# Recognition of ribosomal protein bS6 by a helical minibinder

Target, bacterial small ribosomal subunit protein bS6: MNTYELTLLFPDGKDAKEKTRVVKMIEDFVKKHKGSLLKTESWGTKNLAYPIKKQVTAEYEHFVLSLESTDQPELERFLSLDEYLLRYLVVRV

Starting binder, 73 residues: MRELIILFFKFLEELDRVIRTGSRDVEKFLRVYYEAKREMRELGRRLGEPPESTESFIRKLEEREREFARLLQ

Folding the sequences together gives this model.
Amino acid sequence: MNTYELTLLFPDGKDAKEKTRVVKMIEDFVKKHKGSLLKTESWGTKNLAYPIKKQVTAEYEHFVLSLESTDQPELERFLSLDEYLLRYLVVRV
Amino acid sequence: MRELIILFFKFLEELDRVIRTGSRDVEKFLRVYYEAKREMRELGRRLGEPPESTESFIRKLEEREREFARLLQ
Repeated sequence: MNTYELTLLFPDGKDAKEKTRVVKMIEDFVKKHKGSLLKTESWGTKNLAYPIKKQVTAEYEHFVLSLESTDQPELERFLSLDEYLLRYLVVRV
Repeated sequence: MRELIILFFKFLEELDRVIRTGSRDVEKFLRVYYEAKREMRELGRRLGEPPESTESFIRKLEEREREFARLLQ
């Protein structure tokens, strides 16, 4: 069981239902794999250094979660396939 | 950690911009790439972050460099 920090960049103010869907997917994934969602924090809207999908800003959401190291790559796979997310980062702490 | 994450995204966006506007400018890409790794390591040390955390960011940058190299083939 390892601790990971997950940072998600969402389109700023575009579709709250899609953001909720992605967050729920993370919660469901963690529960399914017997992990824990330890902390959730919004870092607010920040400027992008370069536009992504015509967005010049993004909503930053930060999560601290615990998962087995064998489960973390599958979470990244789901995030990498998501069409709403602008970017994501998973870092082991 | 927050400062490292913000710096990482800044450099990732800069690397992606080089790819989009100058995919054949290998020297510019590599200059930004090595600067990003150096800056990330220096910031991690200054913040007292565990080296393992900083190297996780570095590995993500290395993945992006490998993708760039494939686009040049």

The site was a β-sheet face bearing target T7, W43, L89 and V91, bordered by R87 and a loop containing A49 and Y50. Binder helix 1 ran across sheet and loop, while helix 3 met target E76, L89 and V91. However plausible, the structures and binding effects described here are computed predictions, not measurements.

Each design was built on and compared with the best so far, called the reference, beginning with the starting binder.

## The sheet face

I5F+F57L was inferior by the score. Binder I5 had rested on target T7, W43 and L89, and binder F57 on target L89 and V91. The new complex could not be modelled reliably, so a disturbed fit on the sheet was only a possible explanation.

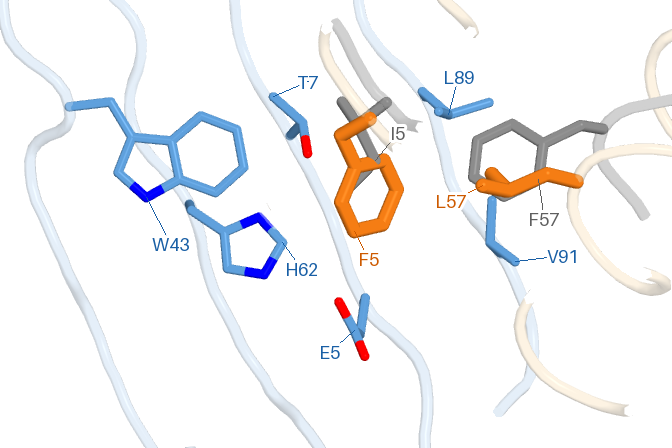
I5F+F57L near target W43, L89 and V91, with old side chains gray, new ones orange and target residues blue. Each close-up shows one of several predicted models, with close polar atoms joined by dashes; the description keeps to bonds found in a majority of the models.

F9Y+L12S was expected to hurt. Binder F9 had nestled among target T7, L9, Y60, R87, Y88 and L89, with binder L12 against target R87. No dependable pose emerged. Burying a hydroxyl or giving up leucine's nonpolar surface could each have been costly.

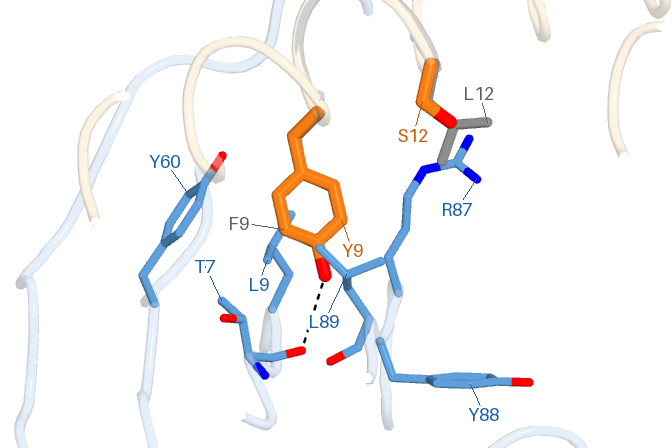
F9Y+L12S beside target L9, Y60, R87 and L89.

## Between target R87 and the loop

E13D+R17H was far superior by the score and became the reference. Binder D13 kept glutamate's hydrogen bond to the target A49 backbone, gave up contact with target L48 and gained a salt bridge to target R87. Binder H17 lay against target Y50, as arginine had. The shorter acid seemed well sized to link the loop and R87, although neither substitution was tested alone.

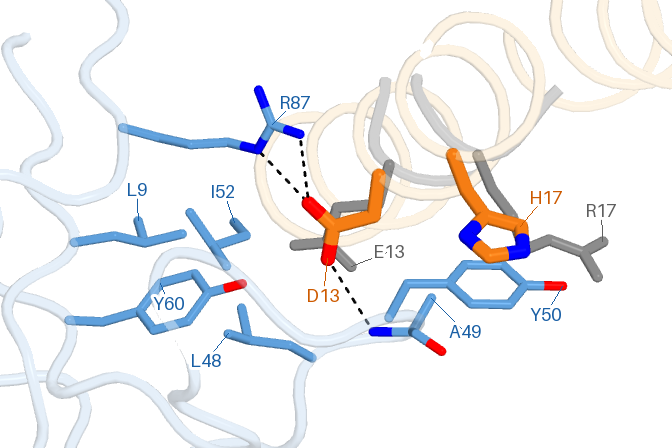
E13D+R17H with target L48, A49, Y50 and R87.

L12W+D13R was expected to hurt greatly. Both original residues had engaged target R87, and the variant could not be placed with confidence. Plausibly, arginine turned a salt bridge into repulsion, while tryptophan may have crowded the same spot.

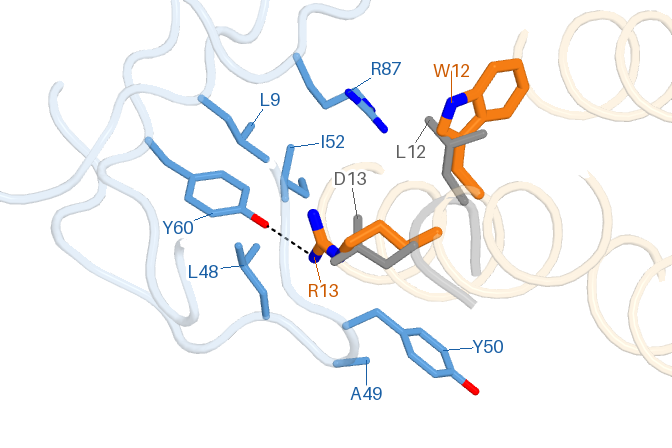
L12W+D13R near target A49, Y50 and R87.

## Along helix 1, from target W43 to Y50

By the score, I5W+E14Y was inferior. Binder W5 kept isoleucine's partners, reached target H62 and V91, and hydrogen-bonded to target E5. Binder Y14 touched target Y50, as E14 had. Despite further gains elsewhere, binder I6 lost target K46, and binder F9 lost target R87 and Y88, suggesting that the large indole had unseated its neighbors.

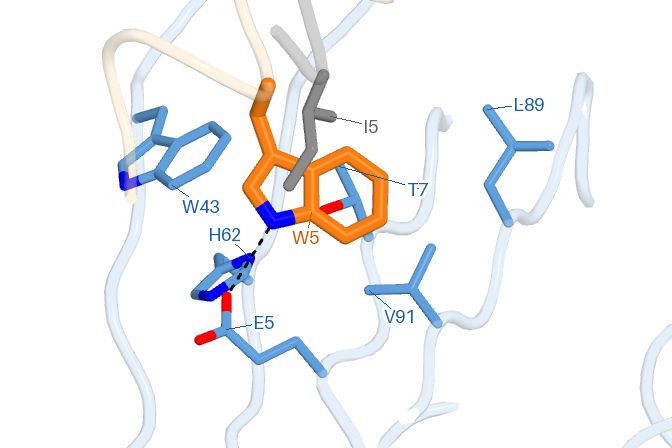
I5W among target E5, T7, W43 and H62.

A large penalty was predicted for R2L+E14L. The leucines preserved the contacts with target W43 and Y50, respectively, and binder R2's like-charge approach to target K46 disappeared. These contacts did not explain the result.

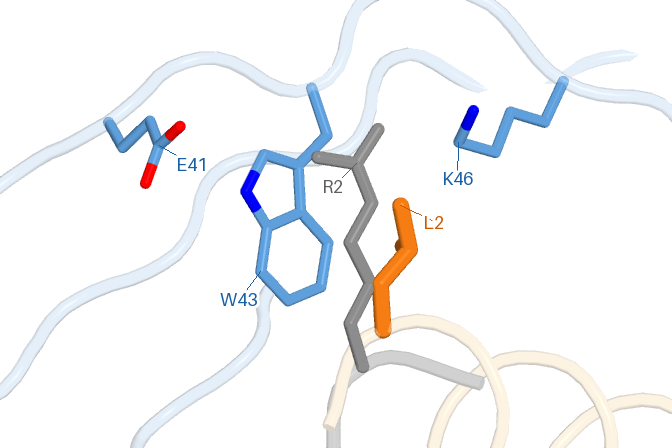
R2L beside target E41, W43 and K46.

F8L+E14H scored as far inferior. Binder position 8 still met target L89, and position 14 still met target Y50, but binder L12 parted from target R87. The smaller leucine may have supported nearby packing less well, though its effect could not be separated from histidine's.

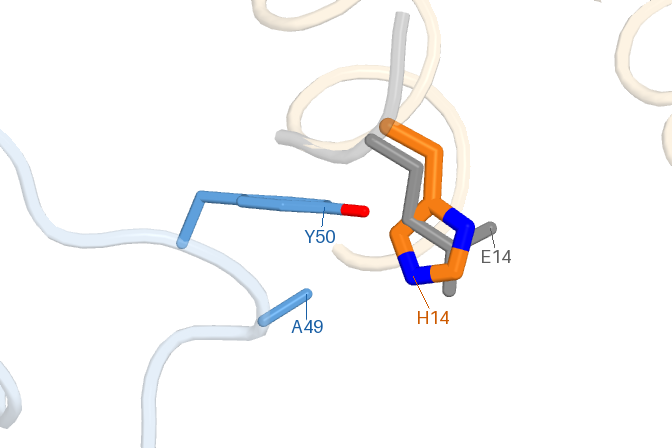
E14H next to target A49 and Y50.

## Around target Y50 and R87

The pair L12W+H17F was expected to hurt. The aromatic replacements kept their respective target partners, R87 and Y50. However, binder D13 stopped packing against target A49, and binder R20 replaced R64 as a positive charge near target R87. The added bulk may have disturbed this polar edge.

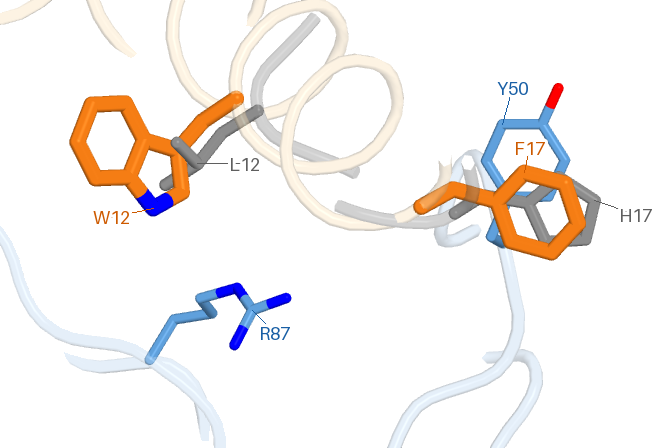
L12W+H17F against target R87 and Y50.

With K10M+H17I, the design was far inferior by the score. Binder K10 had only grazed target A49, whereas binder H17 had leaned on target Y50. That made histidine the likelier loss, but there was no trustworthy model of the complex to check.

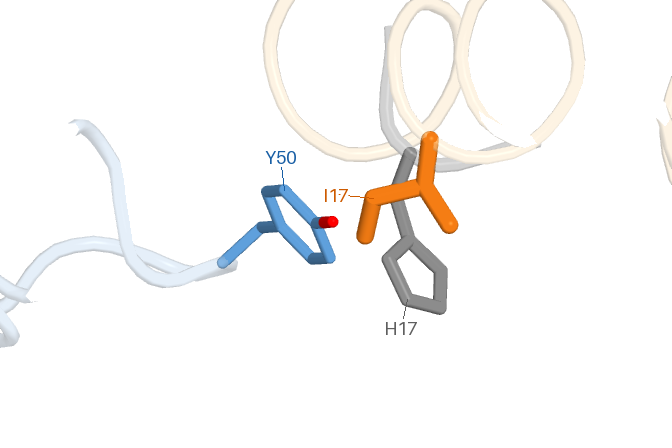
H17I beside target Y50.

L12A+R20E was expected to hurt binding. Alanine lost binder L12's contact with target R87, although binder D16 now packed there. Binder position 20 traded glancing contacts with target Y50 and P51 for an equally faint one with R87. The new acid apparently offered too little to replace leucine's packing.

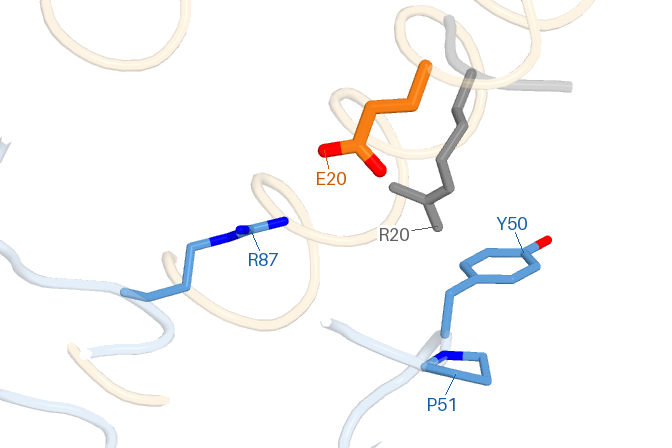
R20E near target Y50, P51 and R87.

## Target E76 and the loop rim

E14G+K60R was inferior to the reference by the score. Binder R60 retained lysine's contact with target L89 and hydrogen bond to the target V90 backbone, adding a salt bridge to target E76. Binder G14 scarcely reached target Y50. That loss, or glycine's poor helix propensity, may have outweighed the added bridge.

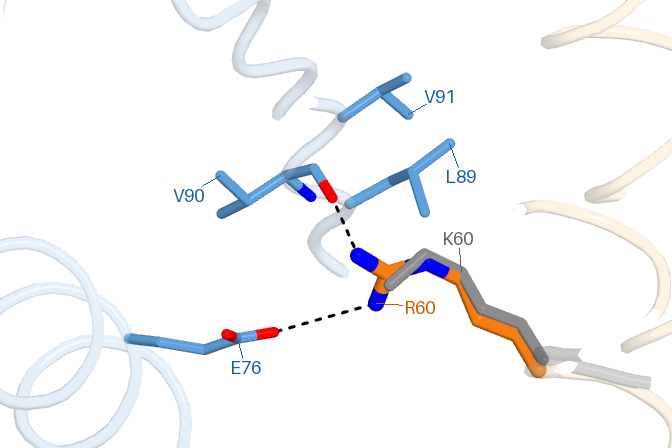
K60R with target E76, L89 and V90.

E14W+H17I was expected to hurt severely. Both binder positions had contacted target Y50. Isoleucine still did, but tryptophan found no lasting partner despite its size. Poorer coverage of the tyrosine ring was a possible cause.

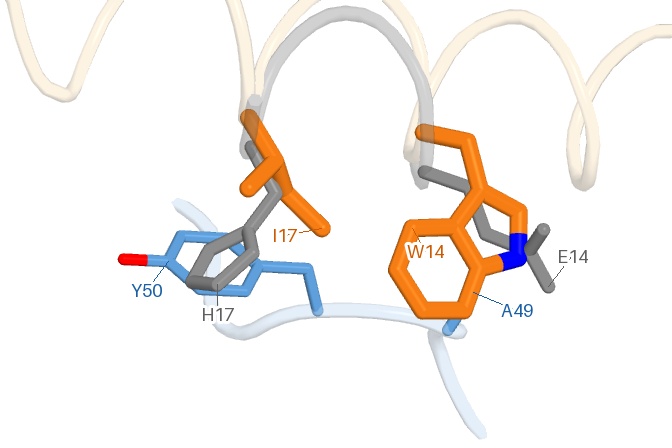
E14W+H17I around target A49 and Y50.

By the score, L12D+H17I was much inferior. Binder D12 replaced packing against target R87 with a salt bridge, while binder I17 lost hold of target Y50. Binder D13 and S56 gained contacts, but D13 lost its hydrogen bond to target A49, and binder D16 its bridge to target R87. The extra acid may have competed with an existing network.

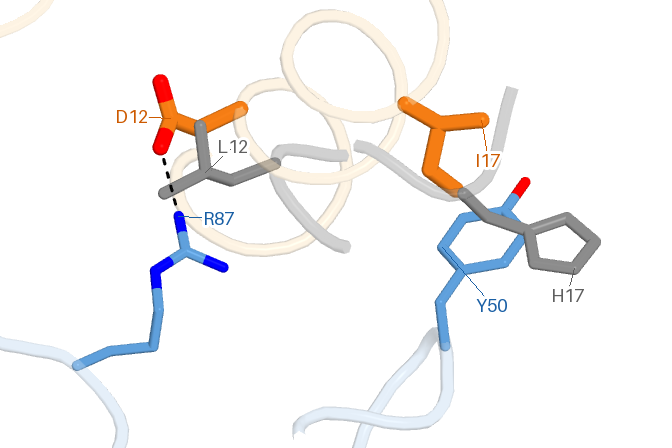
L12D+H17I beside target R87 and Y50.

## Helix 3 and the sheet around target V91

I5Y+R64S was expected to hurt. Like tryptophan before it, binder Y5 added a hydrogen bond to target E5 and contacts with target H62 and V91. Binder S64 made no stable contact but removed a positive charge near target R87. Binder R2 also gained a salt bridge to target E41, and binder D13 a hydrogen bond to the target Y50 backbone. These seemingly favorable changes left the outcome unexplained.

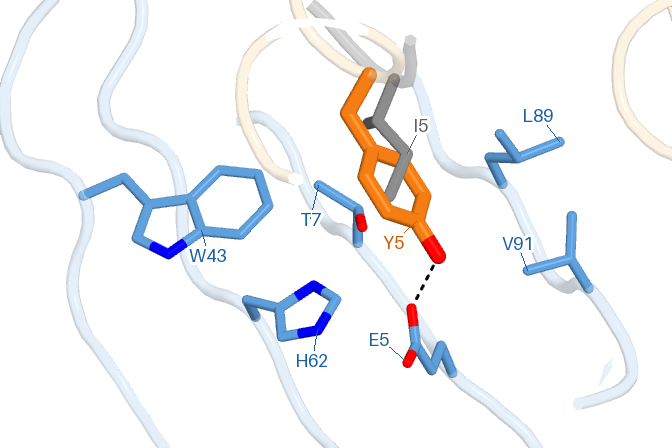
I5Y among target E5, W43, H62 and V91.

S53V+F57I was expected to help, and both substitutions joined the reference. Binder S53 had lacked a steady partner, whereas valine brushed target V91 and R92. Binder I57 kept phenylalanine's contact with target V91 but not with L89. Compact aliphatic side chains may have fitted this strand better, though neither could be credited alone.

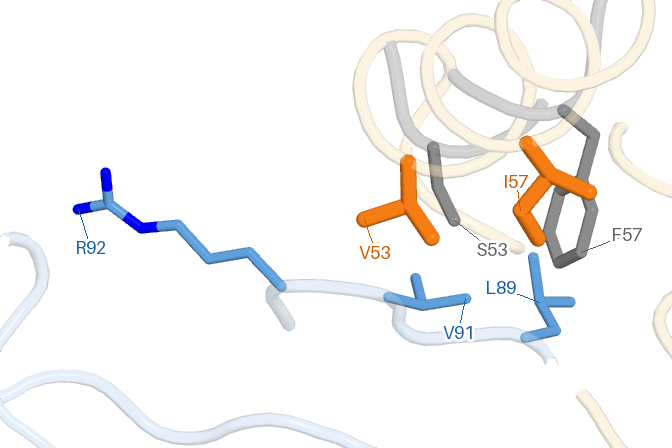
S53V+F57I facing target L89, V91 and R92.

## The flank of target A49 and Y50

K10M+E14K left the score essentially unchanged and was not carried forward. As before, binder position 10 skimmed target A49 and position 14 rested on target Y50. Tolerance of the charge reversal suggested that a long, flexible polar side chain mattered more at 14 than its sign. The result also pointed to H17I as the main liability in K10M+H17I.

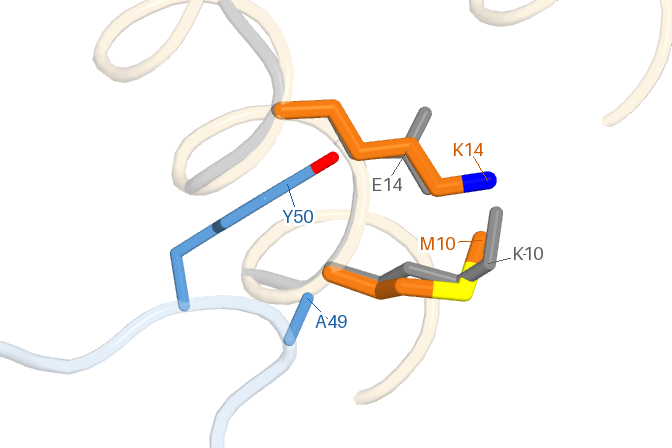
K10M+E14K next to target A49 and Y50.

## The whole interface

The best design carried E13D+R17H+S53V+F57I. It was far superior to the start by the score, and its interface was predicted with confidence.

Final binder: MRELIILFFKFLDELDHVIRTGSRDVEKFLRVYYEAKREMRELGRRLGEPPEVTESIIRKLEEREREFARLLQ

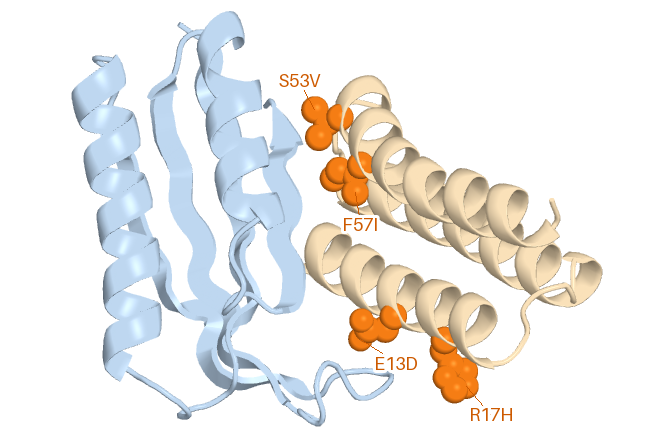
The final complex, with the target pale blue, the binder pale orange and side chains differing from the start as orange spheres.

On the sheet, the predictions favored a hydrophobic core of binder I5, F8 and F9 around target L89, flanked by binder R2 and I6 at target W43. On helix 3, they favored binder V53 and I57 together near target V91, with binder K60 reaching target E76.

At the polar edge, they favored a short acid at binder position 13, linking the target A49 backbone to R87, supported by nonpolar L12 and acidic D16 on the binder. Target Y50 was best served by binder H17 and a long charged residue at 14.

The changes to avoid, all judged in pairs, were aromatics at binder position 5, leucine at 8, tyrosine at 9, replacement of L12, arginine at 13, glycine, leucine or rings at 14, and strongly hydrophobic residues at 17. Extra contacts alone did not ensure better predicted binding.